# Reading the interface between a minibinder and a SufE family protein

The target, a SufE family protein from unclassified Opitutaceae: MTVRDLQHQLIEDYGFIENRQERLGAIVDAARTQPTFSEDERNETHLVPGCTSRVWLIGEYTEGVCRFRSDCDSPMVRGLVALLCKSYDGVAPADAASTASAVLEELGVTRDLSPTRQNGLAAVRQRIAALARGWM

The starting minibinder, 69 residues long: MVTVEEIERRVEARFGKYLEKFLREMRERGMSEDRARNVFFIIARRPNGGNLPSDEELEASIQRFLRHQ

A model of the two together, with the target as the first chain:
């Protein structure tokens, strides 16, 4: 799977919900089914710099593909970051490093975010790219 | 506190026959089982986050998803 393929699938999976507030709610609700990080995983090494909400990101590289997990105490931020991470889950490092997912923008859930939250999401994207470059 | 496993159990207990049918139909369309399950949980939890829909609401949401494809 590529980042392009994953973002298209995610856009299709949520796109049937036409109302953007309902769509954001579904994204937030889906993240509730994701395991939260343990105390050991919520550490400074995993913190994403540049986020005002505390966002933790763990990347792994096994058998030629990246995997990304995330956590955050804010339910909305946690939902947005989890969806962004799904765009990169199971892709090659070169693809994760070079291809920016448009999933959040295409689903219309970034339109009314504060500049602070937009910067935090950009910081998460940059951390994903940096981790991926390390595995190239 | 409601766990991931508890939420999934509630959906499967309430809507198990709908889930089986949905997984079969999505497999015929080339969707992986994991993706299809995730979509079904999106559909089944949709209107109210934690409240499950009626059968009629669930069926309508499934049809809306299928038409959007």
């Amino acid at each position: 799977m590529t980042v392009r393929d994953l973002q298209h699938q995610l856009i299709e999976d949520y796109g049937f919900i036409e109302n953007r507030q309902e769509r954001l709610g579904a994204i937030v609700d889906a993240a509730r089914t994701q395991p939260t990080f343990s105390e050991d995983e919520r550490n400074e090494t995993h913190l994403v710099p540049g986020c005002t909400s505390r966002v933790w990101l763990i990347g792994e590289y096994t058998e030629g593909v990246c995997r990304f997990r995330s956590d955050c105490d804010s339910p909305m931020v946690r939902g947005l970051v989890a969806l962004l991470c799904k765009s990169y889950d199971g892709v090659a490092p070169a693809d994760a490093a070079s291809t920016a997912s448009a999933v959040l923008e295409e689903l219309g859930v970034t339109r009314d975010l504060s500049p602070t939250r937009q910067n935090g999401l950009a910081a998460v994207r940059q951390r994903i790219a940096a981790l991926a470059r390390g595995w190239m | 506190m409601v766990t991931v496993e508890e939420i999934e159990r509630r959906v499967e207990a309430r809507f198990g026959k709908y889930l089986e049918k949905f997984l079969r139909e999505m497999r015929e369309r080339g969707m992986s089982e994991d993706r299809a399950r995730n979509v079904f949980f999106i559909i089944a939890r949709r209107p109210n986050g934690g409240n499950l829909p009626s059968d009629e609401e669930l069926e309508a949401s499934i049809q809306r998803f299928l038409r959007h494809q």

The site spans helical and loop regions of the target. Binder helix 1 rests against target T33, helix 2 runs past the target's acidic E12 and D13 toward its F16, and helix 3 meets target G15 and F16. The binder loop after helix 2 faces target E22, D29 and R32.

Every structure and binding change here is computed from predicted interfaces rather than measured. Each mutant changes binder residues in the running best, and its changes carry forward only if it is predicted to improve on that design.

## Helix 1, helix 3 and the residues between

Problem: Suppose we drop V4P with R64K from the panel. Would we miss a better binder?

Solution: Yes, it is predicted to bind better and becomes the running best. Proline, often comfortable at a helix's start, rests on target T33 as valine does, and lysine keeps arginine's contact with target F16. These unchanged partners don't explain the gain, and neither change can claim it alone.

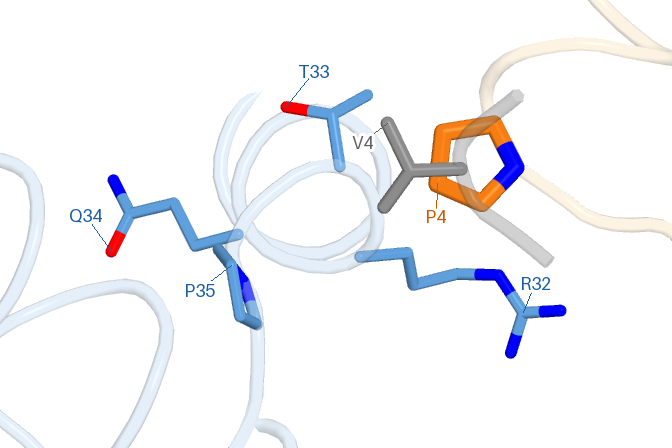
V4P is shown with the old side chain in gray, the new one in orange, and target R32, T33, Q34 and P35 in blue. These views use one predicted model apiece and draw its polar contacts as dashes; the description keeps to bonds found in a majority of the models.

Problem: Do R46Q, S61P and F65Y push affinity up or down?

Solution: Far down, in the prediction. No reliable bound arrangement emerges. Glutamine lacks the charge for R46's salt bridge to target E22, proline may distort helix 3, and tyrosine adds a hydroxyl where F65 meets target F16. Any could contribute.

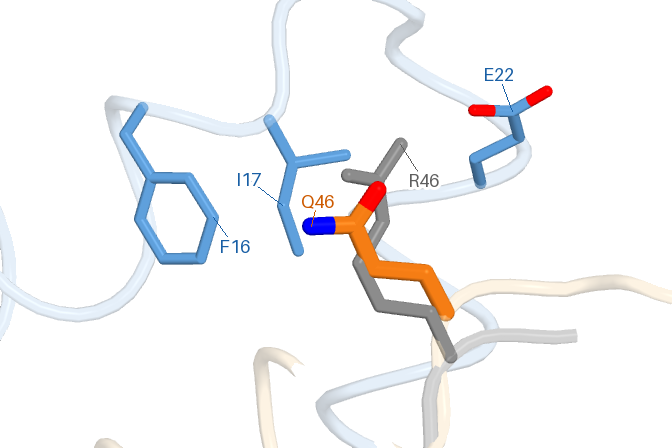
R46Q is shown with target F16, I17 and E22.

Problem: Do P4A, V39A and H68E compromise binding relative to the running best?

Solution: Yes, predicted binding suffers badly, and the binder's placement becomes uncertain. The alanines offer less surface to target T33 and D13. Glutamate replaces a histidine that covers target F16 and hydrogen-bonds to the target's G15 backbone, possibly adding repulsion near an acidic patch.

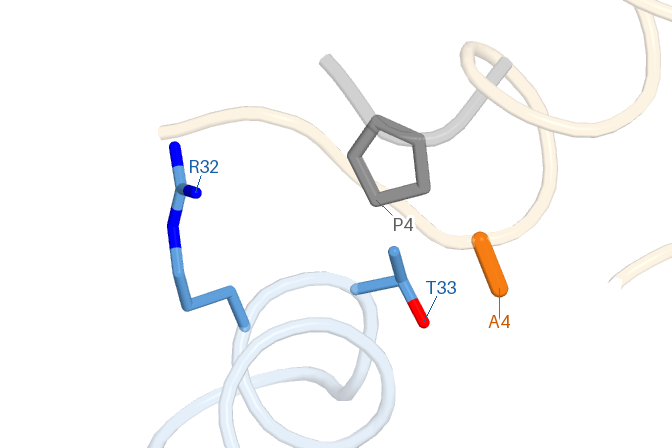
P4A is shown with target R32 and T33.

Problem: If the V39S and R45A mutant were made, would it lose grip?

Solution: Yes, its grip is expected to loosen greatly. With no dependable complex, we reason from the old contacts: serine offers less packing against target D13, and alanine cannot replace R45's salt bridge to target D29.

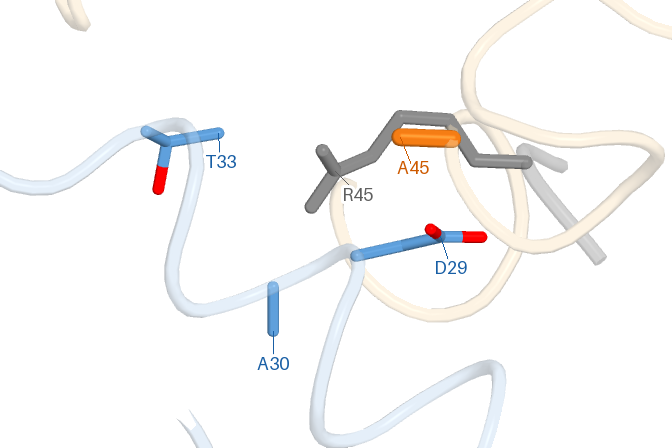
R45A is shown with target D29, A30 and T33.

## Around target F16

Problem: Would leaving out I42W with F65V mean missing a better binder?

Solution: No, predicted binding falls steeply, with no convincing fit. Binder I42 sits against target Y14 and F16, while binder F65 also meets that F16. Tryptophan may crowd the first spot, and valine may underfill the second.

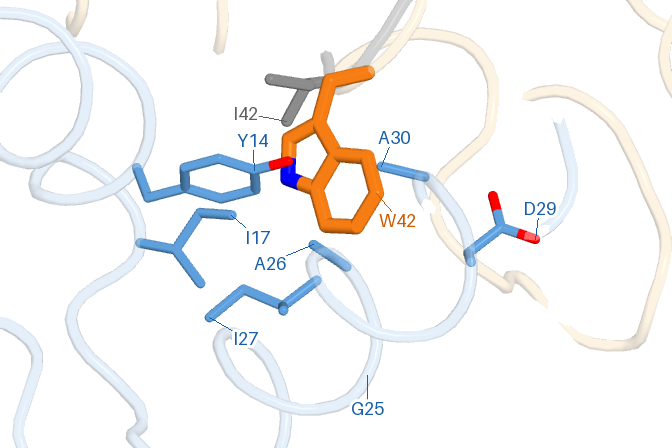
I42W is laid onto the earlier design's pose, near target Y14, I17, A26 and D29.

Problem: Which way do R46I and S61D move affinity?

Solution: Neither way appreciably, by the prediction, so the running best stands. Isoleucine gives up the salt bridge to target E22 but lies against target F16 and I17, perhaps a fair exchange. Aspartate, like serine, only grazes target F16. Elsewhere, binder R45 comes close to the similarly charged target R32.

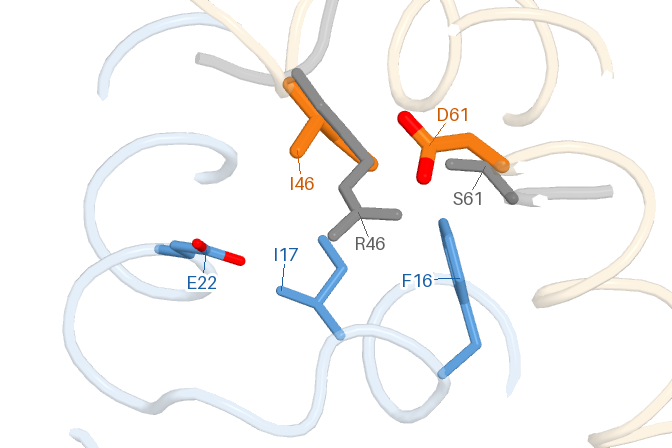
R46I and S61D are shown with target F16, I17 and E22.

Problem: Does pairing R46K with K64H compromise binding?

Solution: Yes, severely, as modelled. K46 touches target I17 but loses arginine's contacts with target F16 and E22, so keeping a charge doesn't guarantee keeping a salt bridge. H64 stays against target F16 and adds a hydrogen bond to its backbone. Since the previous mutant loses the same bridge harmlessly, these contacts don't fully explain the decline.

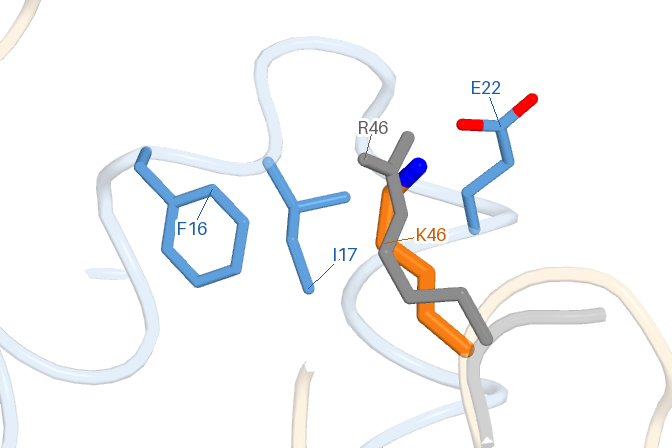
R46K is shown with target F16, I17 and E22.

Problem: Would a binder carrying M1E, I42M and H68W lose its hold?

Solution: Yes, its predicted hold is far weaker. Position 1 has no lasting partner either way. Methionine keeps target Y14 and F16 and reaches I17 and A26 too. Tryptophan adds target E12 but forfeits the hydrogen bond to target G15, while binder R46 leaves target F16. Broader contact need not mean better fit.

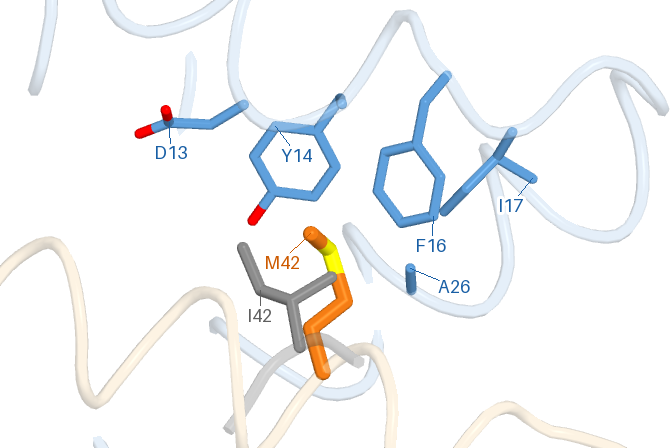
I42M is shown with target Y14, F16, I17 and A26.

Problem: If we pass over M1D with F65I, do we overlook an improvement?

Solution: No, computed binding drops sharply, and no trustworthy complex appears. Binder M1 has no steady partner, so suspicion falls on losing the aromatic ring against target F16, although the added negative charge could also matter.

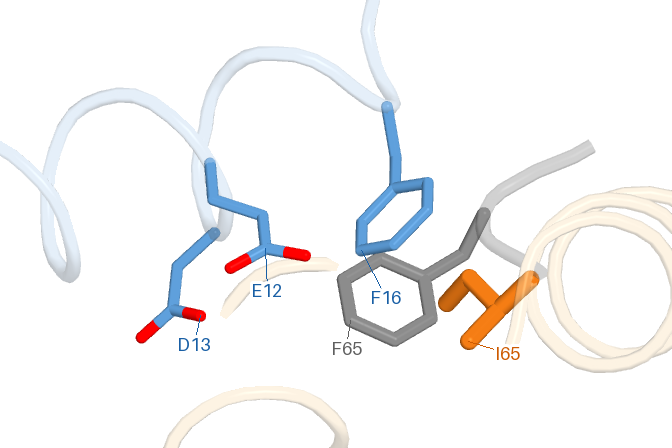
F65I is shown with target E12, D13 and F16.

Problem: What is your view of I42E with R46L: affinity up or down?

Solution: Far down, says the prediction, which cannot settle on a binding position. Leucine removes the salt bridge to target E22, but isoleucine is tolerated there in another mutant. The likelier cost is putting charged glutamate against the rings of target Y14 and F16.

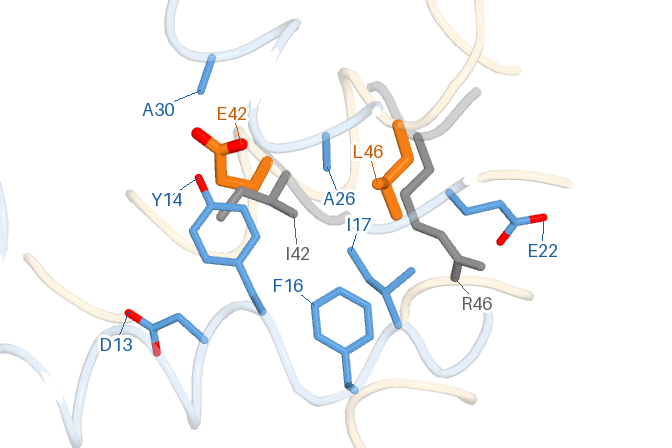
R46L and I42E are shown with target Y14, F16, I17 and E22.

Problem: Do I42L and P47V weaken binding relative to the running best?

Solution: Yes, predicted binding is worse. Leucine keeps target Y14 and F16 and adds I17 and A26, while binder F65 gains target D13. However, valine loses proline's contact with target E22, and binder R46 lets go of target F16 and E22. Proline may help shape this loop.

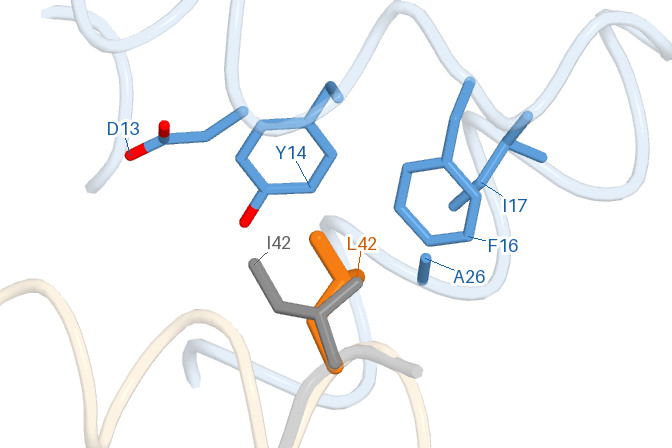
I42L is shown with target Y14, F16, I17 and A26.

Problem: Would E8L with S61T loosen the binder's grip?

Solution: No, its grip is predicted to tighten, and both changes join the running best. Leucine reaches target T33, where glutamate has no steady contact. Threonine's extra methyl group plausibly turns a glancing touch on target F16 into real packing. Binder I7 also gains target R32, and binder F41 gains target A30 and T33, while binder R46 loses target F16 and E22. The new packing seems to outweigh those losses, though we cannot separate the two changes.

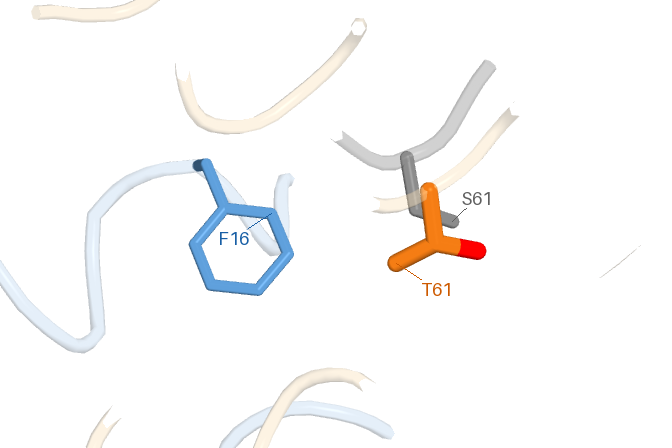
S61T is shown with target F16.

## Around target E12, D13 and D29

Problem: Suppose R35K with R45F leaves the panel. Have we lost a better binder?

Solution: No, it is predicted to bind far worse, without a clear docking arrangement. Binder R35 forms salt bridges with target E12 and D13, which lysine's smaller charged tip may struggle to span. Phenylalanine also removes the charge that pairs with target D29.

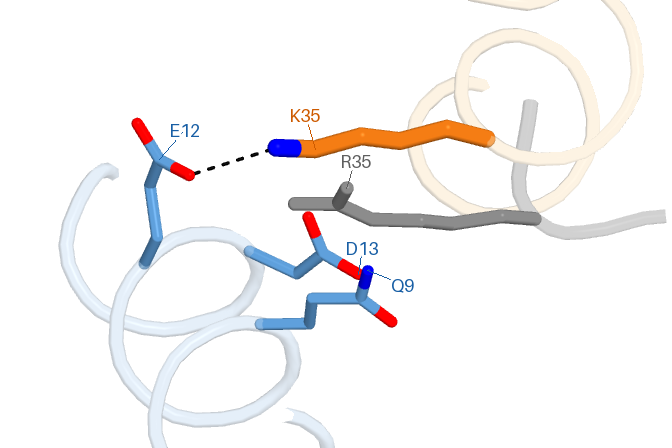
R35K is shown with target Q9, E12 and D13.

Problem: Do V39K and R45K raise affinity or lower it?

Solution: They lower predicted affinity greatly and leave the complex unresolved. A lysine near target D13 sounds attractive, but compact valine already packs there, and a long side chain may not fit. The other lysine may not reproduce R45's contacts with target A26 and D29.

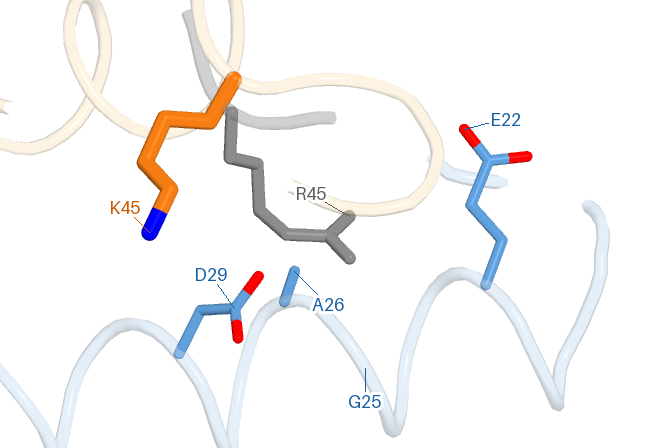
R45K is shown with target E22, G25, A26 and D29.

Problem: Is binding compromised by P4L with R45S?

Solution: Yes, heavily, in the model. Proline now lies against target R32, T33 and Q34, of which leucine keeps only T33. Serine merely brushes target D29, losing the salt bridge and the contact with target A26. Binder I7 and F41 also lose their recently gained packing, suggesting that this whole edge loosens.

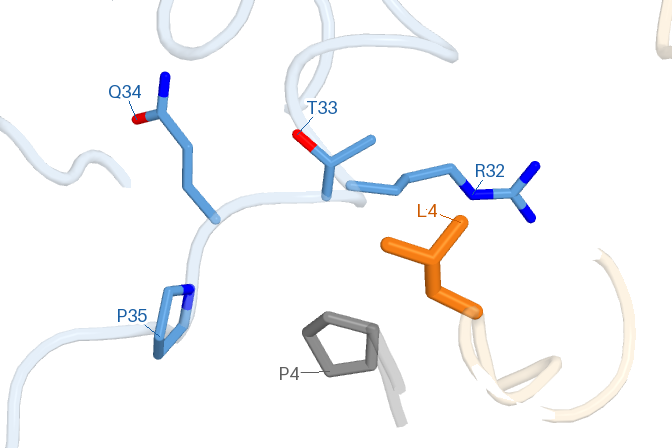
P4L is shown with target R32, T33, Q34 and P35.

Problem: If we made R35K, R45K and Q69A together, would the grip slip?

Solution: Yes, a much looser grip is expected, and the binder finds no assured placement. The lysines keep their positions positive but may miss arginine's geometry at target E12, D13 and D29. Alanine also replaces a glutamine that hydrogen-bonds to the target's E12 backbone.

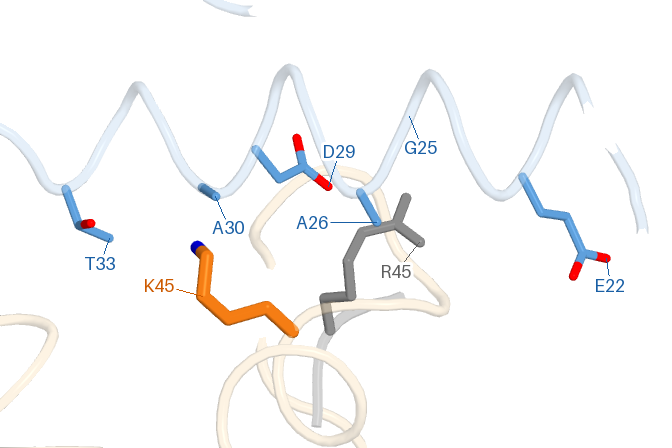
R45K is shown with target A26, D29, A30 and T33.

Problem: Would setting aside R35H with H68F cost us a better binder?

Solution: No, predicted binding declines. H35 stays against target Q9 and D13, but a hydrogen bond to D13 replaces arginine's salt bridges. F68 covers target E12, G15 and F16 without the bond to G15, and binder Q69 loses its bond to target E12. Weaker polar anchoring is a plausible cause.

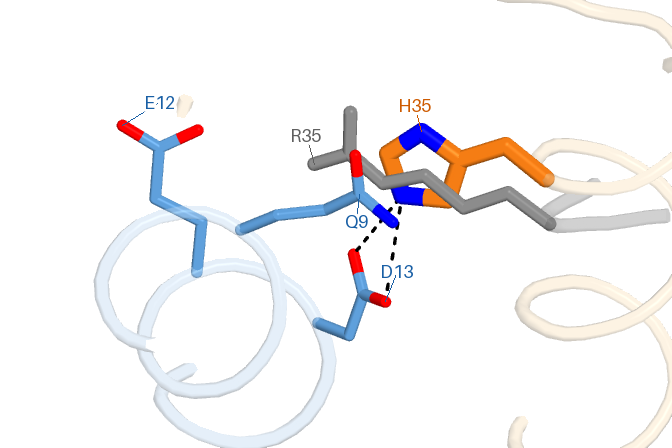
R35H is shown with target Q9, E12 and D13.

Problem: Where would you expect M31L with R35K to send affinity?

Solution: Far down, as computed, with no credible bound structure. Binder M31 only skims target D13, so disturbing R35's salt bridges seems the likelier cause. Every mutant containing R35K fares badly, though none tests it alone.

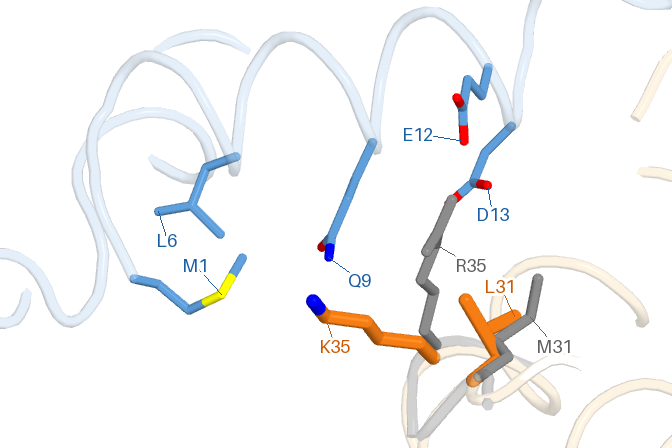
R35K and M31L are laid onto the earlier design's pose, near target Q9, E12 and D13.

Problem: Do T3S, L8I and R45Y compromise binding relative to the running best?

Solution: No, they bring a large predicted improvement and all carry forward. Position 3 has no steady partner before or after, and isoleucine touches target T33 more lightly than leucine. Tyrosine gives up target A26 and the salt bridge to target D29, instead lying against D29 and target R32. A neutral ring may suit these neighbouring opposite charges, though Y45 cannot take sole credit. The gain comes despite binder F41 losing target A30 and binder Q69 losing its bond to target E12.

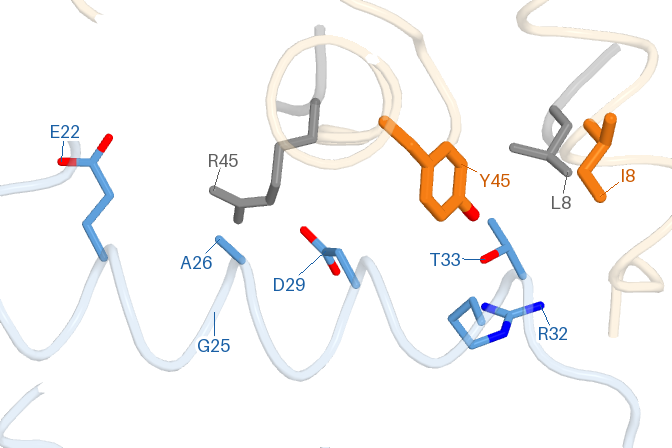
R45Y and L8I are shown with target A26, D29, R32 and T33.

## The whole interface

That mutant is the overall best. It carries T3S, V4P, E8I, R45Y, S61T and R64K, has a confidently modelled interface, and is predicted to bind far better than the start.

Its sequence: MVSPEEIIRRVEARFGKYLEKFLREMRERGMSEDRARNVFFIIAYRPNGGNLPSDEELEATIQKFLRHQ

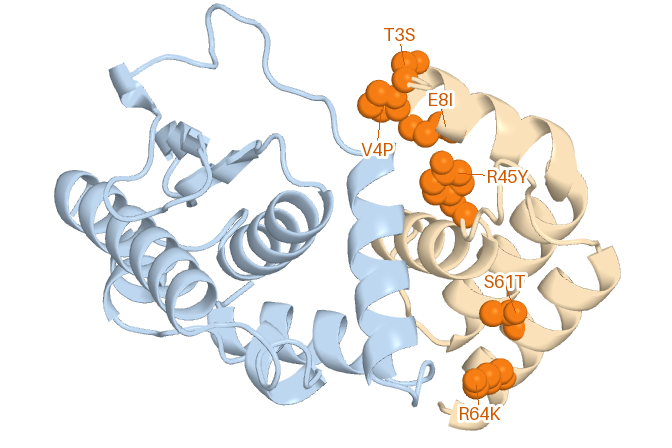
The final complex shows the target in pale blue and the binder in pale orange, with side chains that differ from the start as orange spheres.

So what does this target want? Because every mutant combines changes, each preference is an inference.

Around target F16, the predictions favor close packing from binder I42, I43, T61, K64, F65 and H68. They favor keeping isoleucine at 42, phenylalanine at 65, and histidine at 68 with its hydrogen bond to the target's G15 backbone. At target E12 and D13, they favor arginine at binder position 35 for salt bridges, with valine at 39 for packing.

Along target D29 to Q34, they favor packing from binder P4, I7, Y45 and P47. Binder R46 supplies the final salt bridge to target D29, though an earlier mutant tolerates isoleucine at that position.

The predictions argue against treating lysine as interchangeable with arginine, putting charge or extra bulk at binder position 42, and trading H68's hydrogen bond for a larger ring.